Side-chain substitutions in a nanobody against a HigA antidote protein

The nanobody covered a largely nonpolar surface on a HigA-family addiction module antidote protein from Burkholderiales, formed by a loop near the N-terminus, several helical segments and a short turn between helices. None of these binders was made or assayed, so every structure and outcome is a computed prediction.

Target: MTPMHNPPHPGAVLSDWLEGLDGITITAFAAHLGVTRATLSRILNGHASITPDIAIRLEEALGASREMWCGMQMAYDLWIAAQKPRKRIEPLARPATAVKKEDTTGA

Starting nanobody: QVQLVESGGGLVRTGGSLRLSCAASGSFSRILLTKWYRQAPGLQREWIATILDGGTTKYASSVEGRFTGSRENEETVYLYLNNLEPEDTAVYYCEVLIYPTYAFYWGQGTQVTVSS

The two are predicted to dock like this:
């Protein structure tokens, strides 16, 4: 399988991690996290986002940081959104950007 | 630019040990998650270990008890290969999730050869 350079859905990473655990079921892991099986299943299948609440629970359960999970979700969401056709939005008139010299008030 | 370099491979006898390293470089590069794979000639690539950014590790059954992954720091992860056998002969790769891109990158691989 070709390595993926695009940000993955974090559910795929979580699903891959769970595959190697000795027979823990989605039901058992959901119970461990304190969420419904349906909630966890949708995340694993890429049909729901990892929310900050889920990211905190995953950090407690697995040790991987909440920032890792949330960052992965943000990166995935941005990548997916950027792939969709969009009308170009014209920039607003941009103020001139100049390096402002500090005002010398030695006087 | 992120650059990823595996190193530490080599030729060892059966029962020997090696330490592989996976190191990222580049501005603001941090390894968030490492997956180790290996590929022997003519075989499919095999997952062997995952190391999370908190240090928690998981191993394939084929290597559990013999291989140990550890996080040295934000840019470097090690995989210790112990009690090597000829069937461990392969090119070893790391695949890493990198901050700030949150994308996976592959290294070029490092050859491990275990002689009888």
């Amino acid at each position: 399988m070709t390595p993926m350079h695009n940000p993955p859905h974090p559910g795929a990473v979580l699903s891959d991690w769970l595959e190697g655990l000795d027979g823990i079921t989605i039901t058992a892991f959901a119970a461990h996290l304190g969420v419904t099986r349906a909630t966890l299943s949708r995340i694993l299948n890429g049909h729901a986002s990892i929310t900050p609440d889920i990211a905190i629970r995953l950090e407690e359960a697995l040790g991987a940081s909440r920032e890792m999970w949330c960052g992965m979700q943000m990166a995935y969401d941005l990548w997916i959104a950027a792939q969709k056709p969009r009308k170009r939005i014209e920039p607003l008139a941009r103020p001139a950007t100049a390096v402002k010299k500090e005002d010398t008030t030695g006087a | 630019q992120v650059q990823l370099v595996e190193s530490g491979g080599g030729l060892v006898r059966t029962g020997g040990s090696l330490r592989l390293s996976c190191a990222a470089s580049g501005s603001f590069s941090r390894i968030l998650l490492t997956k180790w794979y290996r590929q022997a000639p003519g075989l499919q690539r095999e997952w062997i270990a995952t190391i999370l950014d908190g240090g928690t590790t998981k191993y394939a059954s084929s290597v559990e008890g013999r291989f140990t992954g550890s996080r040295e720091n934000e840019e470097t992860v090690y995989l210790y290969l112990n009690n090597l056998e000829p069937e461990d002969t392969a090119v070893y790769y790391c695949e890493v999730l990198i901050y700030p891109t949150y994308a996976f990158y592959w290294g070029q691989g490092t050859q491990v050869t275990v002689s009888s």

Numbering runs sequentially along each chain, without an antibody scheme. Initially, the binder's CDR1 met target M68, CDR2 lay across target W17 and the L62–S65 turn, and CDR3 spanned target P8, V13 and G71–A75. Binder K35 formed a salt bridge with target D16. Each design was compared with the working design, the best up to that point.

1. The first substitutions were L52S and K58N in CDR2. L52 had rested on target W17 and A64, while K58 lay against W17 and G20 and hydrogen-bonded to the W17 backbone. The pair was predicted to strengthen binding and entered the working design. S52 kept only A64, N58 met target L21, and binder L33 now reached W17. The shorter side chains may have let neighboring residues settle closer.

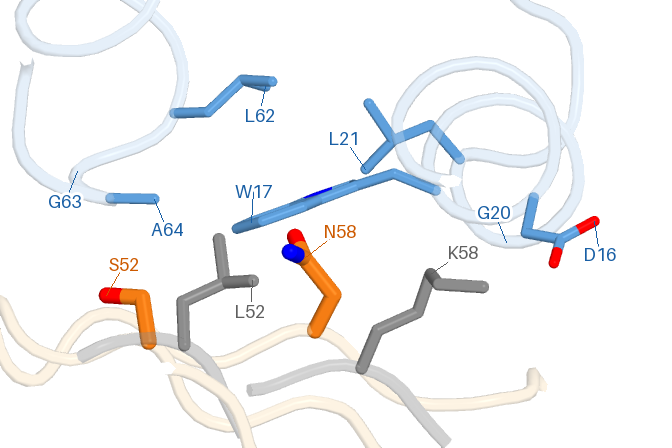
L52S and K58N near target W17, G20, L21 and A64, with old side chains in gray, new ones in orange and target residues in blue. Each close-up shows one of several predicted models, with close polar atoms joined by dashes; only those that persist from model to model count as bonds in the text.

2. L32I and Y102N changed the leucine touching target M68 and the tyrosine covering target G71, M72 and A75. This design ranked far worse, and no reliable binding position emerged. Glycine and alanine leave room on a helix for a flat ring, which asparagine probably could not fill, though L32I may also have contributed.

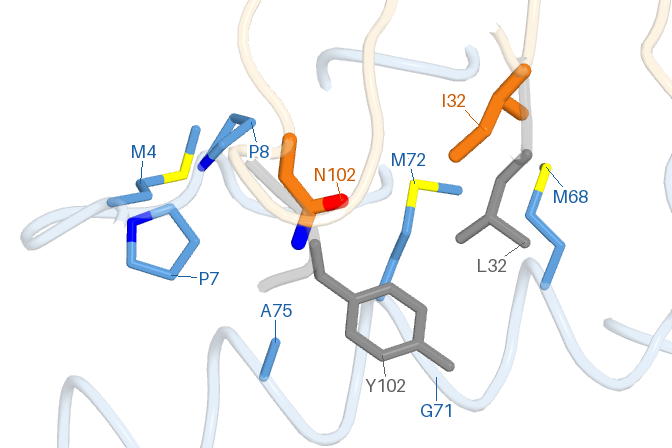
L32I and Y102N with target M68, G71, M72 and A75.

3. In CDR3, F104E replaced a ring seated on target P8 and V13, and Y105P a residue without a lasting contact. The combination was computed to be highly unfavorable. E104 only grazed those partners, P105 found none, and binder T56 lost its hydrogen bond to the target L62 backbone. A carboxylate likely suited this nonpolar patch poorly, and proline may have distorted the loop.

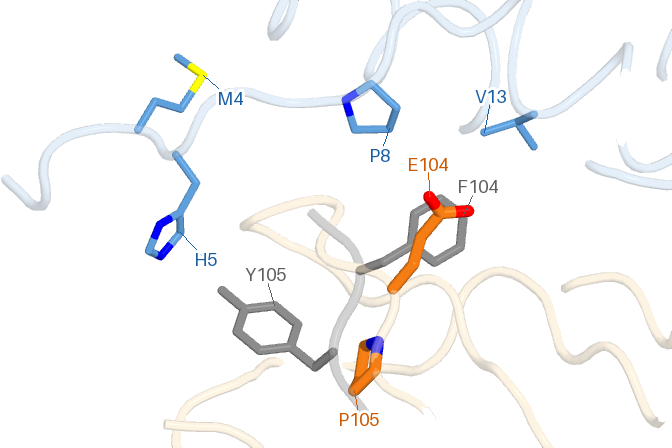
F104E and Y105P beside target P8 and V13.

4. K35N, G54T and P100L came together. K35 had paired with target D16, G54 had brushed target G63, and P100 had no regular partner. Binding was predicted to weaken. T54 gained a hydrogen bond to the G63 backbone, but neither N35 nor L100 held a contact. The missing salt bridge plausibly outweighed the gain.

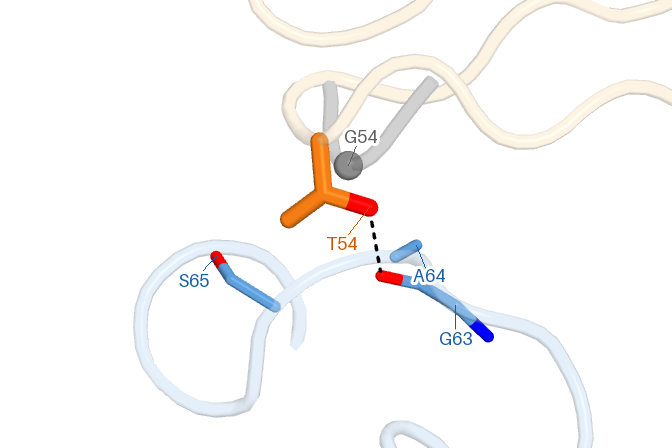
G54T beside target G63, A64 and S65.

5. L33K altered a leucine lying on target W17, accompanied by Y59N, which had skimmed target G20, and T101I, which had no persistent contact. The result was expected to be a much weaker binder. K33 retained W17 and formed a salt bridge with target D16, and binder K35 gained one with target E19. However, binder T56 left target L62 and binder L97 left target M68. The new charge pairs may have pulled the binder out of its earlier fit.

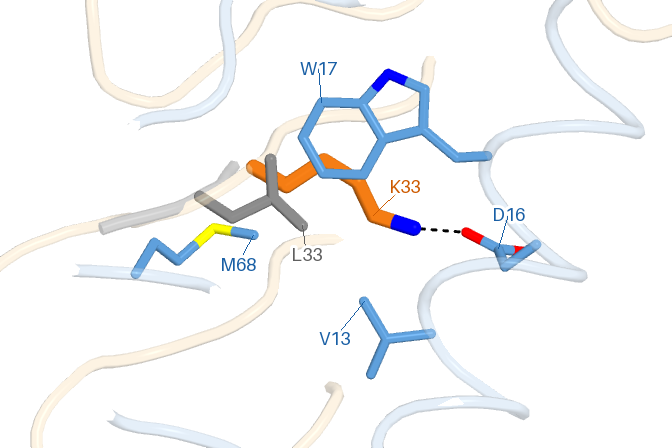
L33K among target V13, D16, W17 and M68.

6. A103L and F104W enlarged two CDR3 residues, of which only F104 had steady partners, target P8 and V13. The design ranked worse. L103 reached target N6 and P7, while W104 kept P8 but lost V13. The larger indole perhaps fitted between the two less well than a phenyl ring.

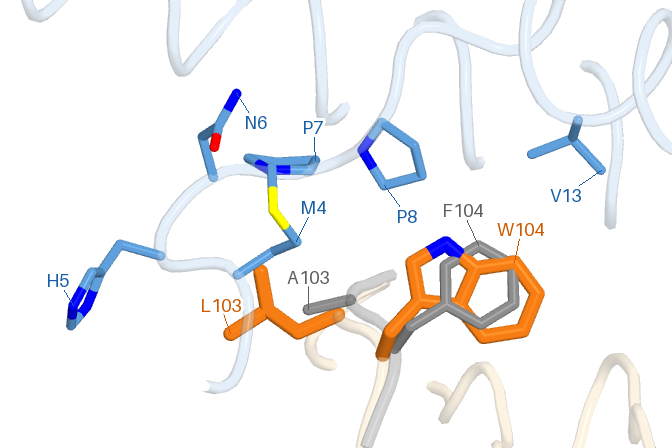
A103L and F104W near target N6, P7, P8 and V13.

7. T56S trimmed a residue that touched target L62 and G63 and bonded to the L62 backbone, while Y102D replaced the ring over target G71, M72 and A75. Predicted binding weakened sharply, and the complex could not be modelled with confidence. A short, charged side chain on that nonpolar helix face was a likely cause, although T56S was not tested separately.

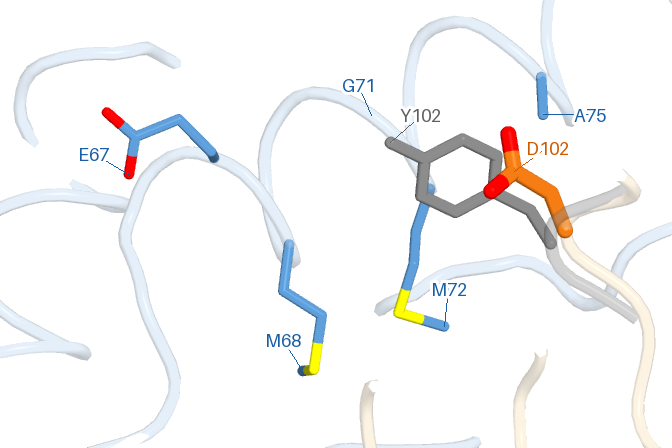
Y102D, with the variant overlaid on the earlier pose, near target G71, M72 and A75.

8. S52L and N58K restored the original residues at positions then touching target A64 and L21, and F28N changed a CDR1 residue with no stable contact. Together they were computed to be unfavorable. L52 and K58 returned to target W17, but binder L33 lost W17, and binder W47 and T56 came away from target G20 and G63. This supported the idea that long side chains here kept their neighbors off the target.

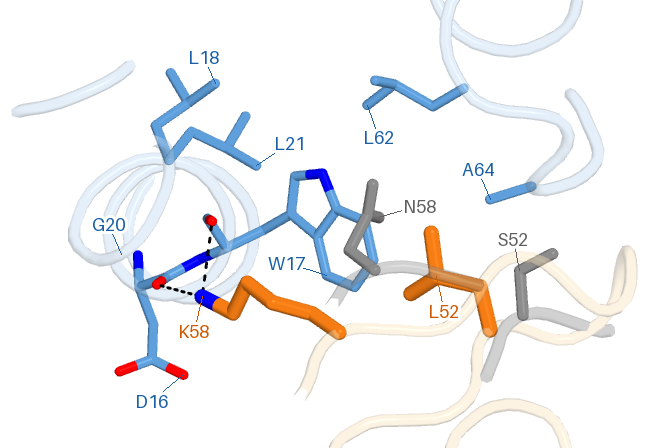
S52L and N58K around target D16, W17, G20 and A64.

9. L32V and Y102R revisited the residues on target M68 and on target G71, M72 and A75. A weaker binder was expected, and it sat differently on the target. V32 moved to target M4 and P8, while R102 formed a salt bridge with target D16 and a hydrogen bond to the A12 backbone. These polar contacts apparently did not compensate for the original packing.

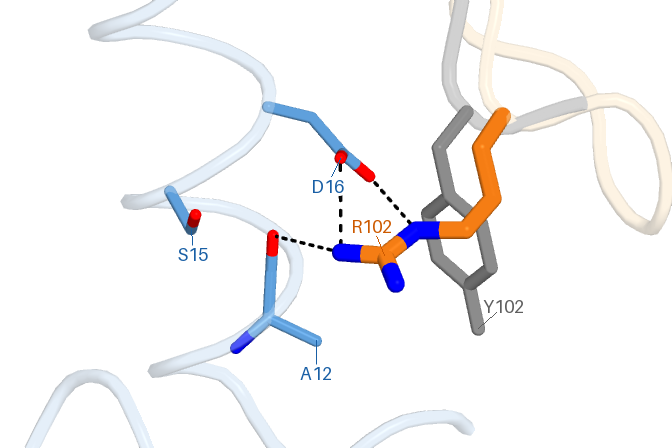
Y102R, with the old binder overlaid on the new pose, near target A12, S15 and D16.

10. F28N, which lacked a steady partner, was combined with S52D beside target A64 and Y102L over target G71, M72 and A75. The design ranked much worse and had no dependable placement. Nonpolar character alone may have been insufficient at binder position 102, but a new charge at position 52 could equally have been responsible.

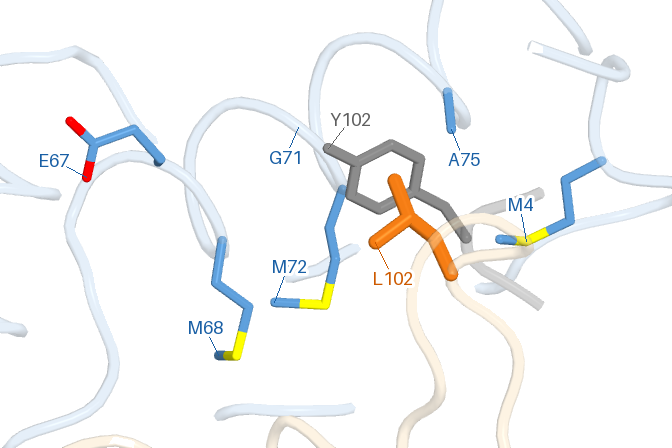
Y102L with target G71, M72 and A75.

11. P100V and Y105W changed two CDR3 residues that made no consistent contact. They were predicted to weaken binding. V100 remained unengaged and W105 lay on target P3 and M4, while binder T50 lost target W17. A gain at the rim may have cost packing nearer the center.

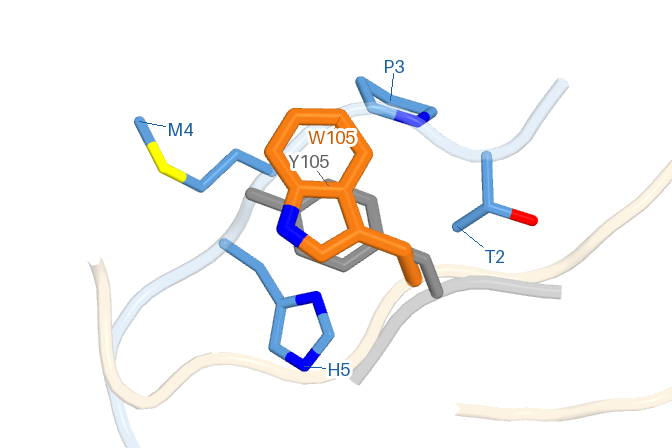
Y105W beside target P3 and M4.

12. S52G, F104S and Y105T shrank a residue on target A64, the ring on target P8 and V13, and an unengaged tyrosine. The computed effect was strongly unfavorable. G52 hardly reached target W17. S104 and T105 hydrogen-bonded to the backbone of target H5 and P3, respectively, while binder T56 and L97 lost target L62 and M68. Bonds to a probably flexible terminus seemed a poor exchange for the phenylalanine's packing.

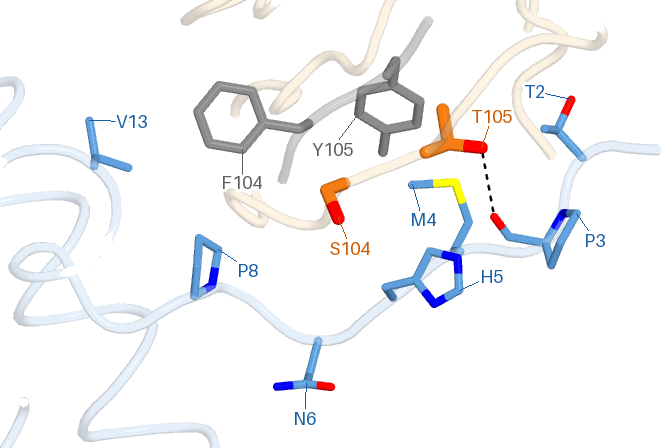
F104S and Y105T along target T2–H5, P8 and V13.

13. G54L and T101I added nonpolar bulk where glycine had scarcely met target G63 and threonine had no lasting partner. This was expected to be a stronger binder and became the working design. L54 spread across target E59, G63, A64 and S65, whereas I101 only brushed target A75. Binder S52 and T56 now hydrogen-bonded to the G63 backbone, with T56 giving up target L62. The contacts suggested that leucine, by covering the turn, supplied most of the benefit.

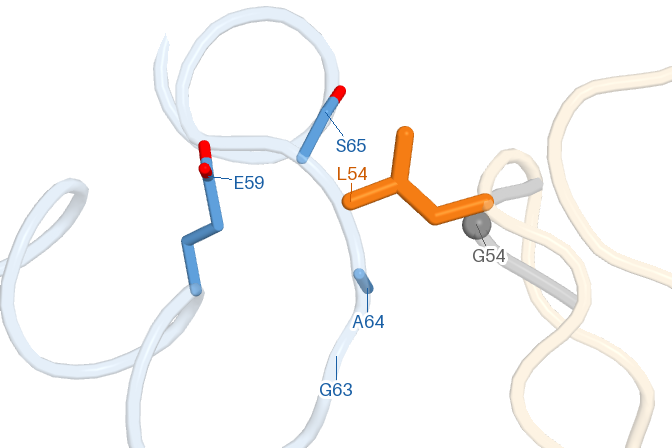
G54L against target E59, G63, A64 and S65.

14. D53S, L54Y and F104M followed. D53 had hydrogen-bonded to the side chain and backbone of target S65 and touched M68, L54 had covered the turn, and F104 had rested on target P8 and V13. Binding was predicted to be far weaker, with no trustworthy arrangement of the complex. Three well-engaged residues changed at once, so the loss could not be assigned to any one.

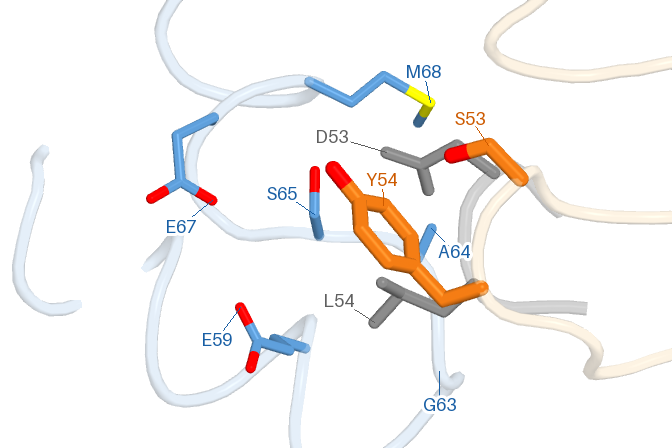
D53S and L54Y, with the variant overlaid on the earlier pose, near target E59, S65 and M68.

15. S52L and L54G put back the starting residues where serine had bonded to the target G63 backbone and leucine had covered target E59 and G63–S65. The design ranked far worse. L52 lay on target W17 and A64, G54 barely reached the turn, and both hydrogen bonds to G63 disappeared. Since I101 remained, the result pointed to the importance of S52 and L54 as a pair.

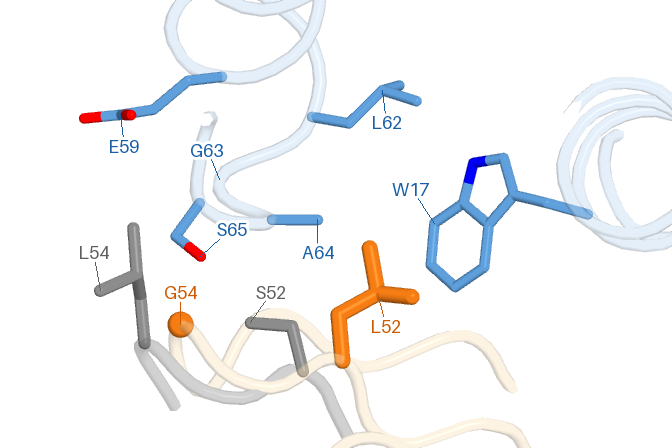
S52L and L54G near target W17, E59, G63 and A64.

16. L33D and I101D placed acids at positions that had rested on target W17 and grazed target A75. The pair was computed to be unfavorable. D33 hydrogen-bonded to W17 and touched target M68, while D101 stayed marginal. Stripping water from a carboxylate between nonpolar side chains probably cost more than the hydrogen bond returned.

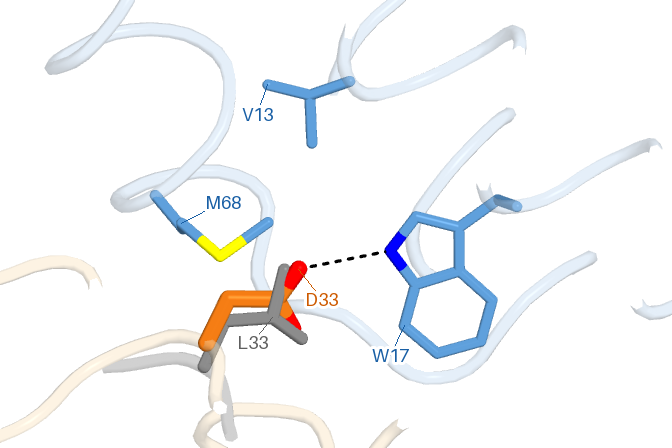
L33D among target V13, W17 and M68.

17. F28N was joined by A103V and Y105F. Of the old residues, only A103 had a steady contact, with target H5. The three were predicted to strengthen binding and were carried into the working design. V103 met target P7 and F105 met target M4, so modest nonpolar additions appeared to suit the N-terminal loop. N28 remained off the target, and the contacts did not explain any part it played.

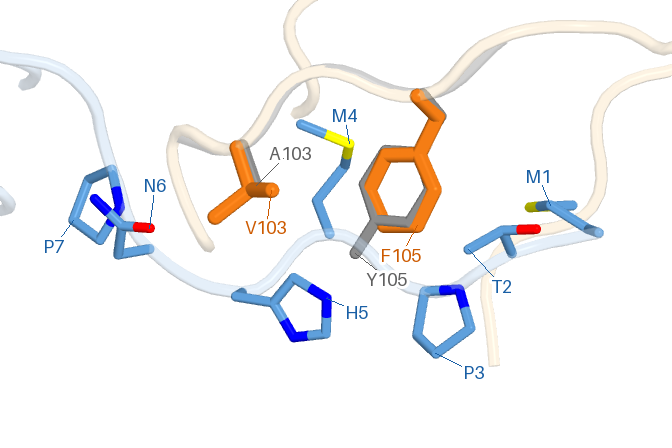
A103V and Y105F along target M4, H5 and P7.

18. L97W, Y102I and V103L altered CDR3 where L97 had touched target M68 and M72, Y102 had covered target G71, M72 and A75, and V103 had met target P7. A far weaker binder was expected. W97 reached target P8, V13 and M72, while binder F104 lost V13. I102 no longer reached A75, and L103 shifted to target M4. The tryptophan may have crowded F104, while isoleucine covered less of the helix.

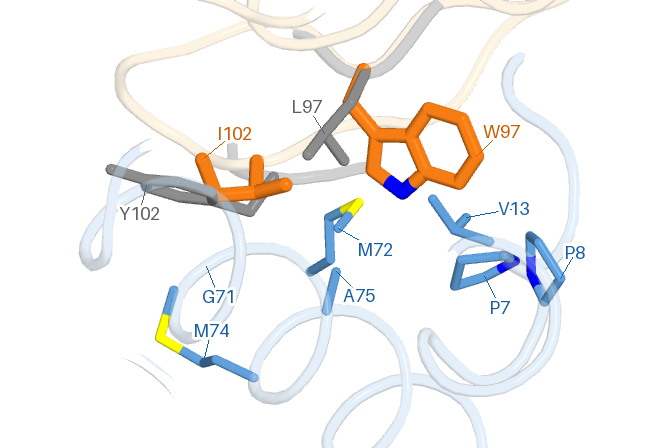
L97W and Y102I, with the old binder overlaid on the new pose, near target P8, V13, M72 and A75.

Design 17 was the best overall. It carried F28N, L52S, G54L, K58N, T101I, A103V and Y105F, had a confidently modelled interface, and ranked far better than the starting nanobody.

Final nanobody: QVQLVESGGGLVRTGGSLRLSCAASGSNSRILLTKWYRQAPGLQREWIATISDLGTTNYASSVEGRFTGSRENEETVYLYLNNLEPEDTAVYYCEVLIYPIYVFFWGQGTQVTVSS

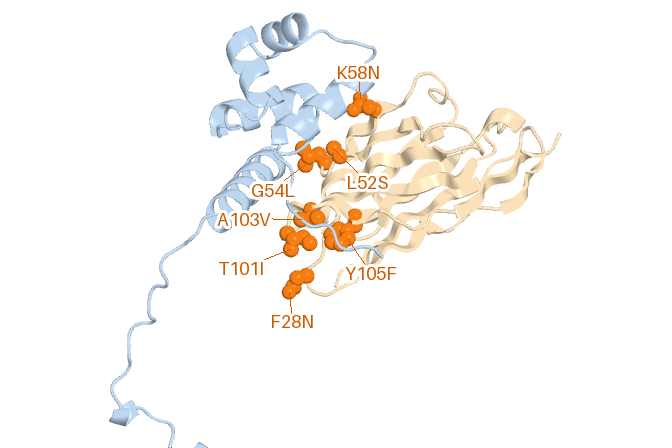
The final complex, with the target in pale blue, the binder in pale orange and side chains that differ from the start as orange spheres.

For this target, the predictions favored broad nonpolar coverage held by a few polar contacts, although grouped substitutions left individual roles inferred. In CDR3, they favored Y102 over target G71, M72 and A75, F104 on target P8 and V13, and L97 on target M68 and M72, with V103 and F105 along the N-terminal loop. In CDR2, they favored L54 across the turn, S52 and T56 bonding to the target G63 backbone, D53 bonding to target S65, and a short polar N58, which finally hydrogen-bonded to target W17. Binder L32 on target M68, L33 on target W17 and the K35 salt bridge to target D16 completed the interface.

The predictions argued against replacing either aromatic ring at binder positions 102 and 104, placing a charge at 33, lengthening the side chains at 52 and 58, or introducing tryptophan at 97, 104 or 105. New salt bridges and rim contacts were not favored when they came at the expense of central packing.